A helical minibinder for bacterial ribosomal RNA large subunit methyltransferase H

The starting design is a 63-residue minibinder that lays its first and third helices against the target, bacterial ribosomal RNA large subunit methyltransferase H. All structures and binding outcomes here are computational predictions, and none has been measured.

Target sequence: MRLWVLAIGSKMPAWVEAGVAEYSARMPPQLRVEWRGLPLARRGRSGDPVRWRREEGERILAATPAGAERIALEVNGRNLDSEALAQRIDTWFHSGRDVALWVGGPDGLDPALQPDWRWSLSPLTLAHPVVRVVLAEQLYRAWSIQAGLPYHRGGEE

Starting design: QDSMEELLKLFFDFAENGDESAFKEGESLYEEVLETSTDPDVKENIKSFFEFMLFLYNKRKKQ

Modelled complex:
């Protein structure tokens, strides 16, 4: 199976790429994380966020693998603690079904998108580039719990 | 030289090892960047990332 991260924004600063790579490279081959940056909608002078989100949402849908579980990252989504996310990781590991995580641009995800469920990384409203690093870290932390790796215990919860 | 790269390395140490000194260094870096930087994107990103570090730090202290 593959865990697809479909994120609006194809250009990221070097520090974002470094943080994402640090944690994504540590994921097992059975939970291979594939990062796909998708172009932002062009922000014209009209200032129409509804159109921008719709265009970005269309790009996300086109990149979503057929039959994948669809999960939208949104601050108003379900908050999962580390153990709950580890249970999700275990389910993904055994299901064989691809997973697509949707990461919106600066204006958020198109509200007309129909994910299977919504996930909140934290109660904080994180800056757009920061979300990617936090996501990569949280996925690896959940895997470390499932696999009994030292990373989970290094910070002792 | 990227203040975000420096904060990221401190985050690695804090997240993996529970290193409180890495958190304190991160706090000092955050305060310095807010005081000295003229780049609004750098200020927004460092504020957002440090606030996440602080969220994790406070969560660990409650245990």
């Amino acid at each position: 199976m593959r865990l697809w991260v479909l994120a609006i924004g194809s250009k990221m600063p070097a520090w974002v790429e470094a943080g994402v790579a640090e944690y994504s490279a540590r994921m097992p081959p059975q939970l291979r994380v594939e990062w796909r940056g998708l172009p932002l909608a062009r922000r014209g002078r009209s200032g129409d966020p509804v159109r921008w989100r719709r265009e970005e949402g269309e790009r996300i849908l086109a990149a979503t693998p057929a039959g994948a579980e669809r999960i939208a990252l949104e601050v108003n989504g379900r908050n999962l603690d580390s153990e709950a996310l580890a249970q999700r990781i275990d389910t993904w590991f055994h299901s064989g079904r691809d997973v697509a995580l949707w990461v919106g641009g600066p204006d958020g995800l198109d509200p007309a998108l129909q994910p299977d469920w919504r996930w909140s990384l934290s109660p904080l409203t994180l800056a757009h580039p920061v979300v990617r690093v936090v996501l990569a870290e949280q996925l690896y932390r959940a895997w470390s719990i499932q696999a009994g790796l030292p990373y989970h215990r290094g910070g002792e919860e | 030289q990227d203040s975000m790269e420096e904060l990221l390395k401190l985050f690695f140490d804090f997240a993996e090892n529970g290193d409180e000194s890495a958190f304190k260094e991160g706090e000092s870096l955050y305060e310095e960047v807010l005081e000295t930087s003229t780049d609004p994107d750098v200020k927004e990103n460092i504020k957002s990332f440090f606030e996440f570090m602080l969220f994790l730090y406070n969560k660990r202290k409650k245990q």

Along binder helix 1, M4 and E5 rest on target W15, L8 on target A18 and G19, F11 on target E137, and F12 on target G19, E22 and Y23. The backbone of binder A15 hydrogen-bonds to target R141, while binder E16 forms a salt bridge with target R26 and touches target Y151.

On binder helix 3, N45 meets target W15, and S48 hydrogen-bonds to the backbone of target A127. Binder F49, F52 and F55 cover a largely nonpolar patch comprising target S122, P123, L124, L126, V130 and V134. Binder R60 lies near the similarly charged target R141. Each mutant is made from, and compared with, the parent sequence, meaning the best design so far.

1. F12Y+G18S+F52I scores below the parent sequence. The binder adopts a different pose: Y12 leaves the target helix carrying E22 and Y23 and hydrogen-bonds to the backbone of target A127. Binder I52 lies on target V133, V134 and E137, and S18 finds no lasting partner. No single substitution can be blamed for the move.

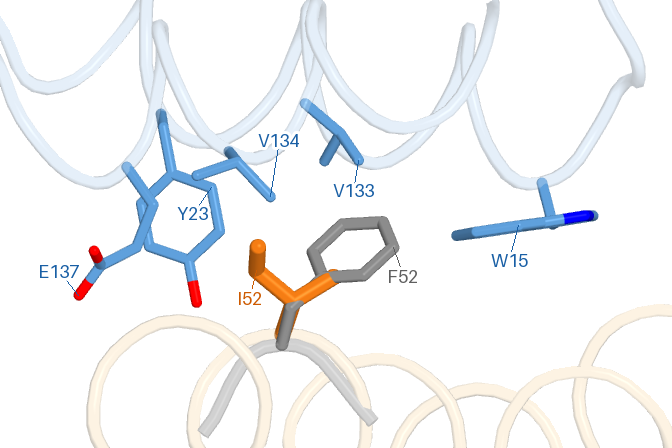
F52I near target W15, Y23, V133, V134 and E137, with the old binder laid onto the new pose, the old side chain gray, the new one orange and target residues blue. In every panel, a dashed line is a polar contact in that particular model; only those that persist from model to model count as bonds in the text.

2. A15T ranks higher and becomes the parent sequence. Where alanine offered a backbone hydrogen bond to target R141, threonine hydrogen-bonds to target Y23 and Y151 and leans against the latter. Binder F11 also gains target Y23, and binder G18 makes a backbone-to-backbone hydrogen bond with target G154. A small hydroxyl-bearing side chain seems well suited to these two tyrosines.

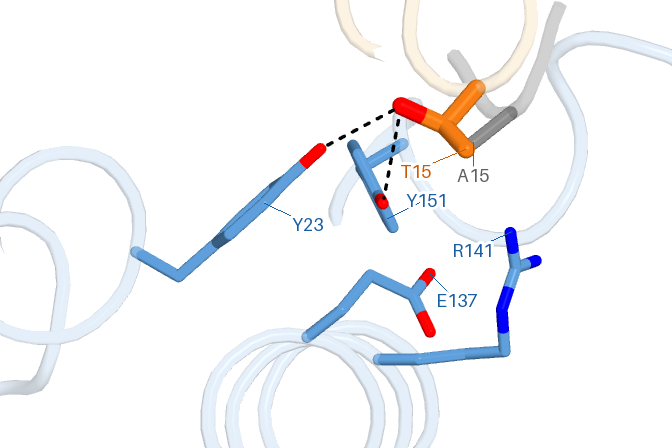
A15T with target Y23, E137, R141 and Y151.

3. F12V+G18R+S48L ranks far lower. Binder V12 no longer reaches target G19, and L48 lacks the hydroxyl that bonded to target A127. Binder R18 trades the bond with target G154 for one to the backbone of target H152, bringing its positive charge near target R141. Helix 3 also loses contacts with target W15 and L124, so several losses may add up.

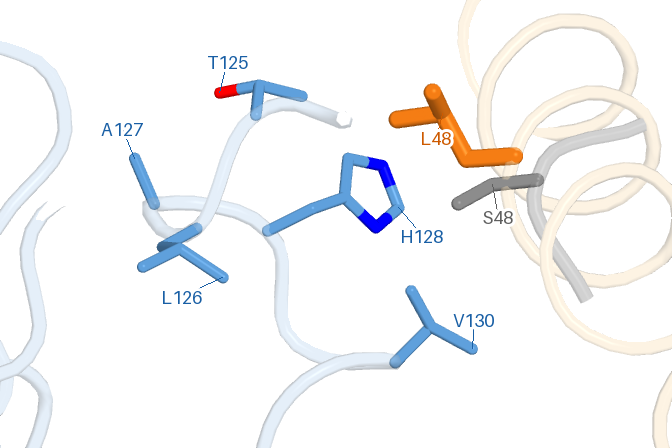
S48L beside target T125, L126, A127, H128 and V130.

4. E44L+F49D+E51P scores far below the parent sequence, and the binder cannot be placed reliably. Previously, binder E44 touched target A127, F49 covered target V130 and V133, and E51 grazed target L124. A carboxylate facing two valines and a proline within helix 3 are both plausible causes.

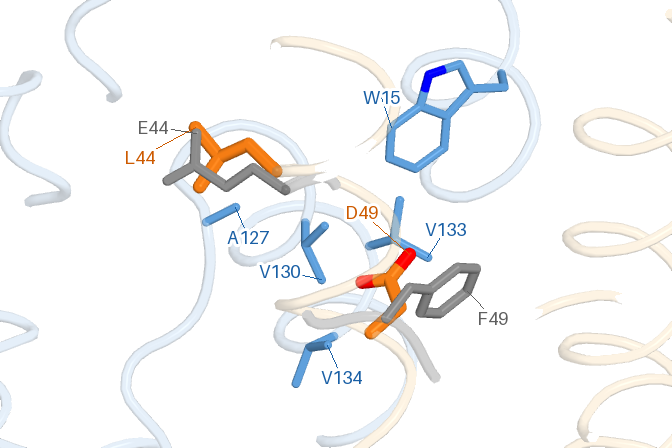
F49D and E44L laid onto the earlier pose, near target W15, A127, V130, V133 and V134.

5. With F12L alone, the design ranks lower. Leucine keeps target E22 and Y23 but loses target G19. Glycine leaves a flat place on a helix, which a phenyl ring probably covers better than a shorter, branched side chain does.

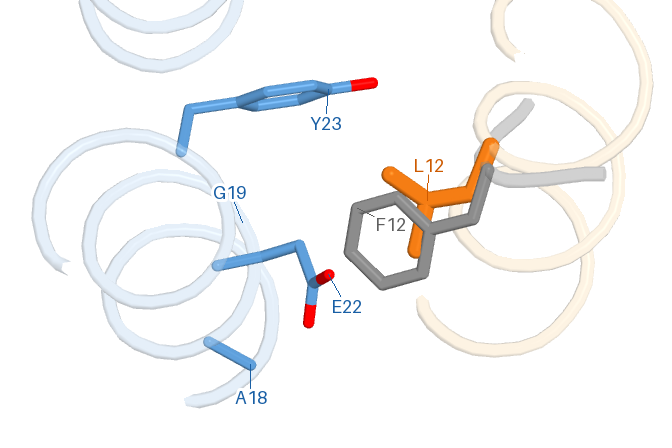
F12L against target A18, G19, E22 and Y23.

6. M4V scores below the parent sequence. Valine still touches target W15, but the distant bond between binder G18 and target G154 disappears. Long, flexible methionine may fit the indole better, and valine is also a poorer helix former.

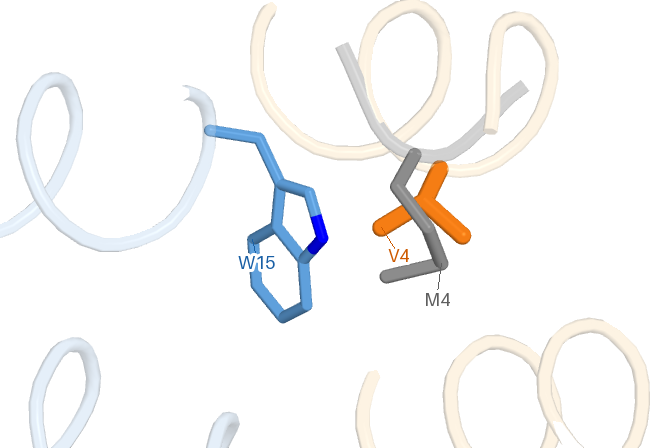
M4V next to target W15.

7. F52L ranks far lower. Phenylalanine spanned target L124, L126 and V134, whereas leucine reaches only V134. Binder S48 also loses its hydrogen bond to target A127, and binder F49 loses target V133. The large ring appears to seat this whole stretch of helix 3.

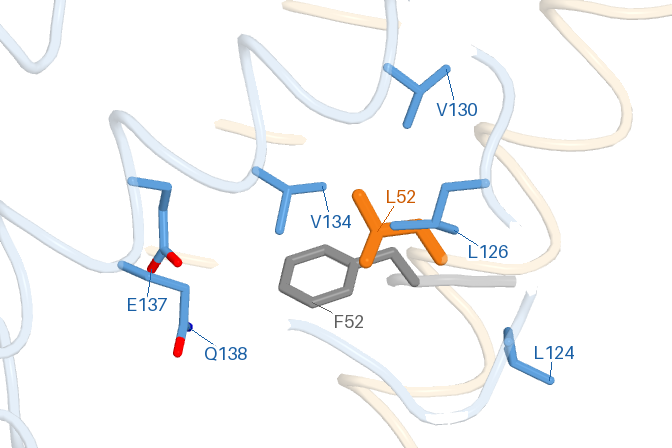
F52L among target L124, L126, V130, V134, E137 and Q138.

8. T15D scores far below the parent sequence. Aspartate keeps a hydrogen bond to target Y151 and gains a salt bridge and backbone bond with target R141, but it loses target Y23 and sits close to the negative target E137. Binder L8 and F11 lose packing too. Repulsion and the cost of desolvating a charge probably outweigh the new bridge.

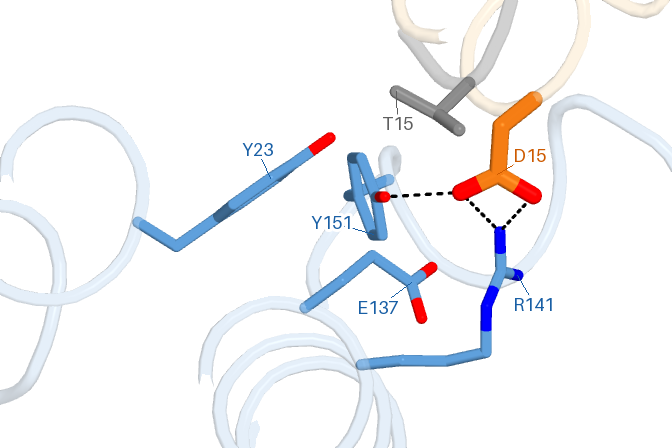
T15D with target Y23, E137, R141 and Y151.

9. S48P ranks about level and is not carried forward. Proline stays against target A127 and V130 without serine's hydrogen bond. Elsewhere, binder D41 picks up target P13 and W15, and a backbone bond from binder N17 to target G155 replaces that from binder G18 to target G154. These gains may offset the losses.

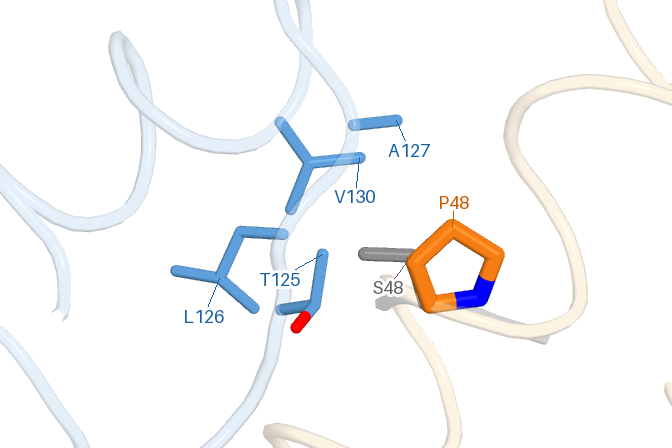
S48P beside target T125, L126, A127 and V130.

10. The mutant F11M+F12I+R60A ranks far lower. Binder M11 retains only target Y23, and I12 only target E22. A60 removes a like charge near target R141 but gives up target G155. Although binder Q1 gains a hydrogen bond to target W15, contacts with target Y151, G154 and L124 are lost elsewhere. Removing two neighbouring rings is a likely cost, though it cannot be separated from R60A.

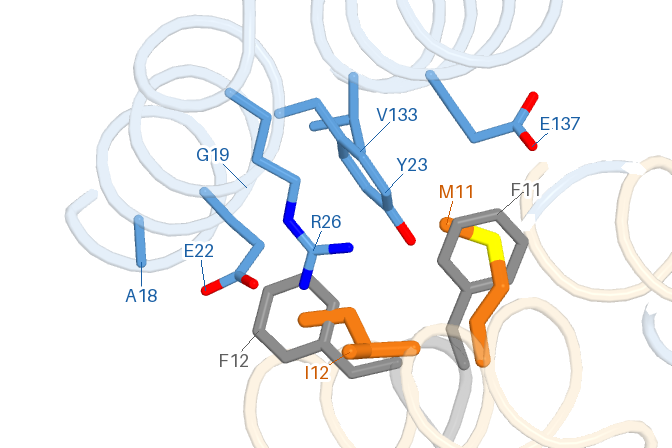
F12I and F11M near target G19, E22, Y23, R26, V133 and E137.

11. L8Q scores far below the parent sequence. Glutamine keeps target G19 but loses target A18, while binder F12 slips off target G19 and binder G18 loses its bond to target G154. A polar amide is presumably a poor match for this alanine and glycine surface.

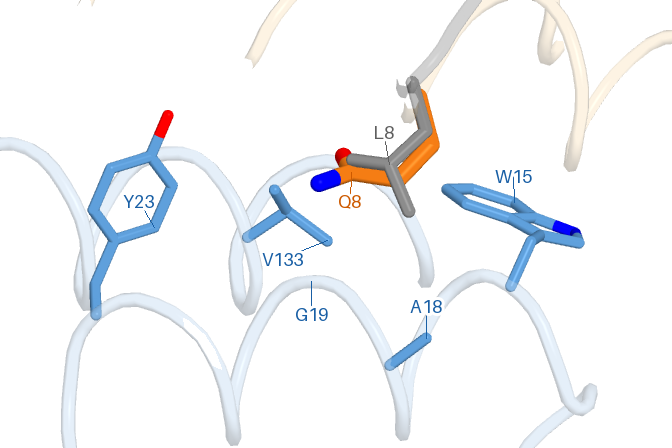
L8Q with target W15, A18, G19, Y23 and V133.

12. E16F ranks higher and joins A15T in the parent sequence. The salt bridge with target R26 goes, and the ring lies against target E22, Y23, R26 and Y151. Binder F52 exchanges target L124 for E137, binder F12 loses target G19, and T15 loses its hydrogen bond to target Y151. Packing among tyrosines and the aliphatic parts of charged side chains seems worth more than the interactions surrendered.

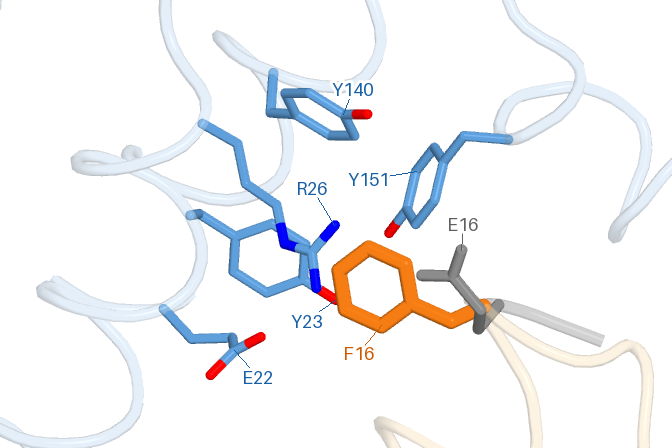
E16F among target E22, Y23, R26, Y140 and Y151.

13. L8V scores below the new parent sequence. Valine touches target W15 instead of target A18 and G19. Other contacts shuffle: for example, binder T15 regains its bond to target Y151, while binder F16 loses target E22 and helix 3 loses contacts with target V130 and E137. Taken with L8Q, this suggests that both leucine's reach and its nonpolar character matter.

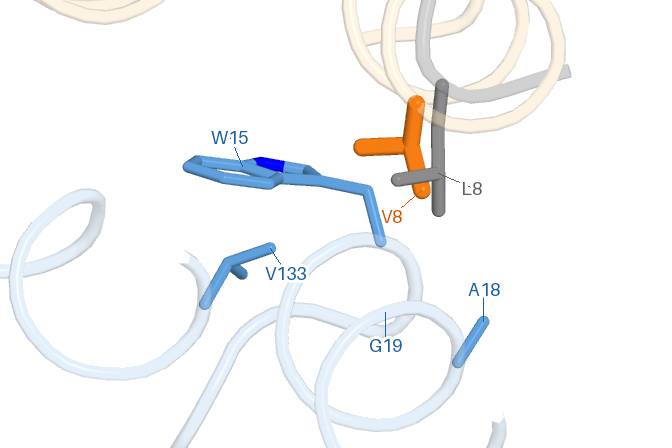
L8V with target W15, A18, G19 and V133.

14. Q1S+F52Y+F55L scores above the parent sequence, and all three substitutions are carried forward. Binder Y52 keeps target V134 and E137, trades target Q138 for L124, and adds a hydrogen bond to E137. Binder L55 settles on target P123 and L124, where F55 no longer had a stable contact. Position 1 has no lasting contact before or after, so the helix 3 substitutions are the likelier contributors, though neither is tested alone.

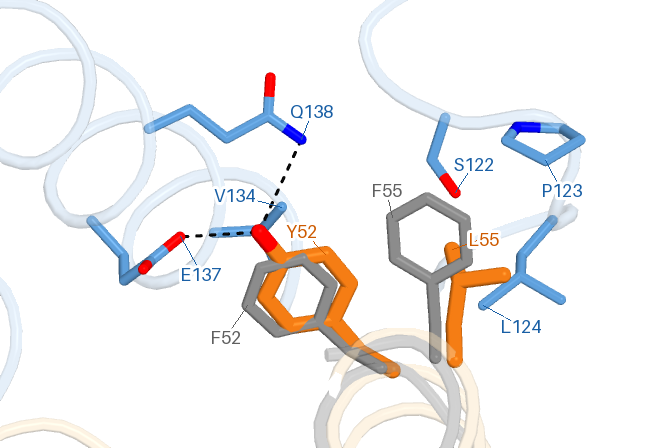
F52Y and F55L with target S122, P123, L124, V134, E137 and Q138.

15. E5M+F16S+N45F ranks far lower, with the binder in a different pose. Binder S16 leaves the site around target Y23 and Y151 to hydrogen-bond with target Q138, and M5 moves onto those tyrosines. Binder F45 extends from target W15 to G19 and V133. Removing one ring while adding hydrophobic groups elsewhere may encourage this rearrangement.

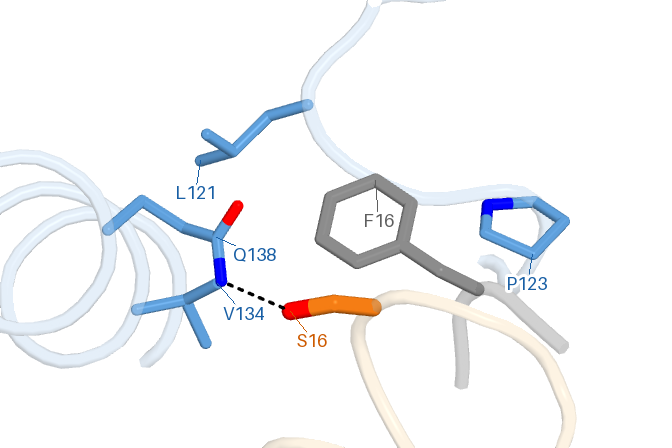
F16S near target L121, P123, V134 and Q138, with the old binder laid onto the new pose.

16. F49P+L55A+L56V scores far below the parent sequence and yields no dependable placement. It removes the ring that covered target V130 and V133 and shortens the side chain on target P123 and L124; binder L56 had only brushed target E137 and R141. Lost packing and a proline-distorted helix could both contribute.

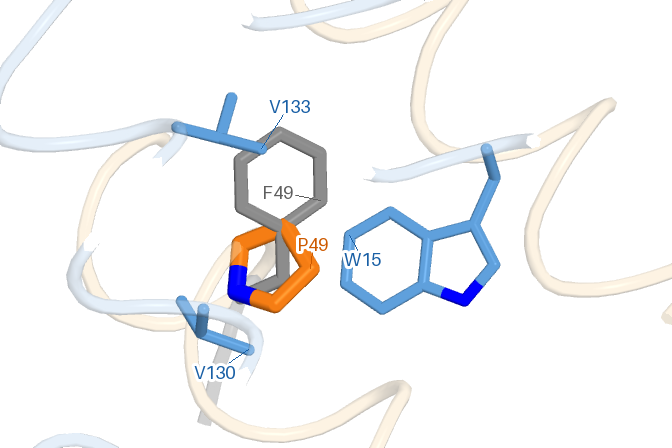
F49P laid onto the earlier pose, near target W15, V130 and V133.

17. Y52Q ranks far lower, and this single substitution leaves the pose uncertain. Glutamine could in principle hydrogen-bond to target E137, but it lacks the broad face that tyrosine laid against target L124 and V134. As with F52L, the aromatic ring looks like the important feature.

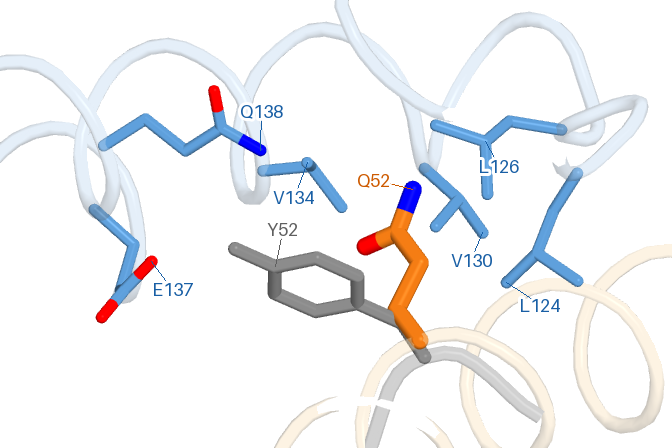
Y52Q laid onto the earlier pose, among target L124, L126, V130, V134, E137 and Q138.

18. R60L scores far below the parent sequence. Arginine only skimmed target G154, and leucine rests against it more fully, so the contacts do not explain the drop.

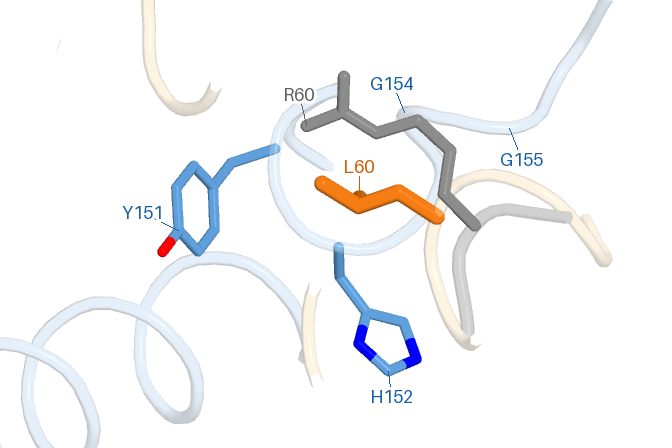
R60L near target Y151, H152, G154 and G155, with the old binder laid onto the new pose.

19. E51Y leaves the ranking essentially unchanged and is not kept. Tyrosine lies against target L124, which glutamate hardly reached, but binder Y52 and L55 both lose that same residue. The new contact appears simply to replace existing ones.

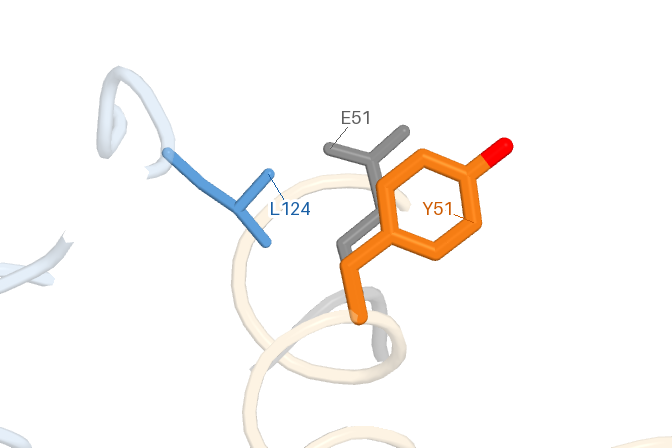
E51Y beside target L124.

The best design overall is mutant 14, which carries Q1S+A15T+E16F+F52Y+F55L relative to the start. It ranks far higher than the starting design, and its interface is predicted with confidence.

Final design: SDSMEELLKLFFDFTFNGDESAFKEGESLYEEVLETSTDPDVKENIKSFFEYMLLLYNKRKKQ

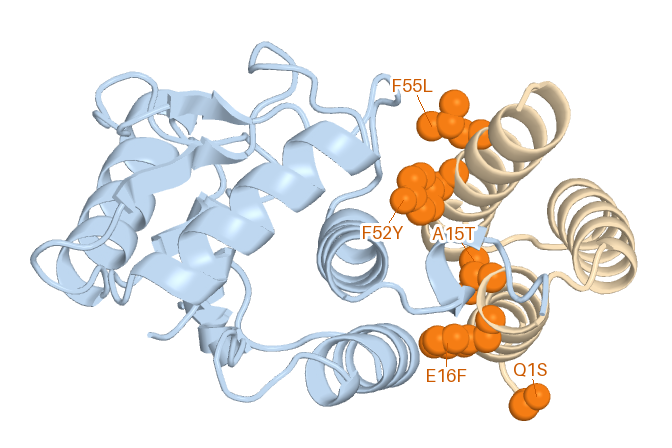
The final complex, with the target pale blue, the binder pale orange and the side chains that differ from the start as orange spheres.

On binder helix 1, the predictions favor methionine at position 4 against target W15, leucine at 8 over target A18 and G19, and phenylalanines at 12 and 16 around target E22 and Y23, with 16 also reaching target R26 and Y151. Position 15 suits a small, neutral hydrogen-bonding residue, threonine. Binder F11 bridges target Y23 and E137, although it is never changed alone.

On helix 3, they favor an aromatic ring at 52 over target V134, with tyrosine also able to bond to target E137. Nonpolar side chains at 49 and 55 cover target V130 and V133 and target P123 and L124 respectively, though the evidence there comes from combined substitutions. Position 48 accepts serine or proline, and arginine is preferred to leucine at 60 for reasons that remain unclear.

The predictions argue against shrinking the side chains at binder positions 4, 8, 12 and 52, putting glutamine at 8 or 52, or placing a negative charge at 15 beside target E137. Prolines at 49 and 51 also deserve caution, since each appears in a combined mutant that has no reliable pose.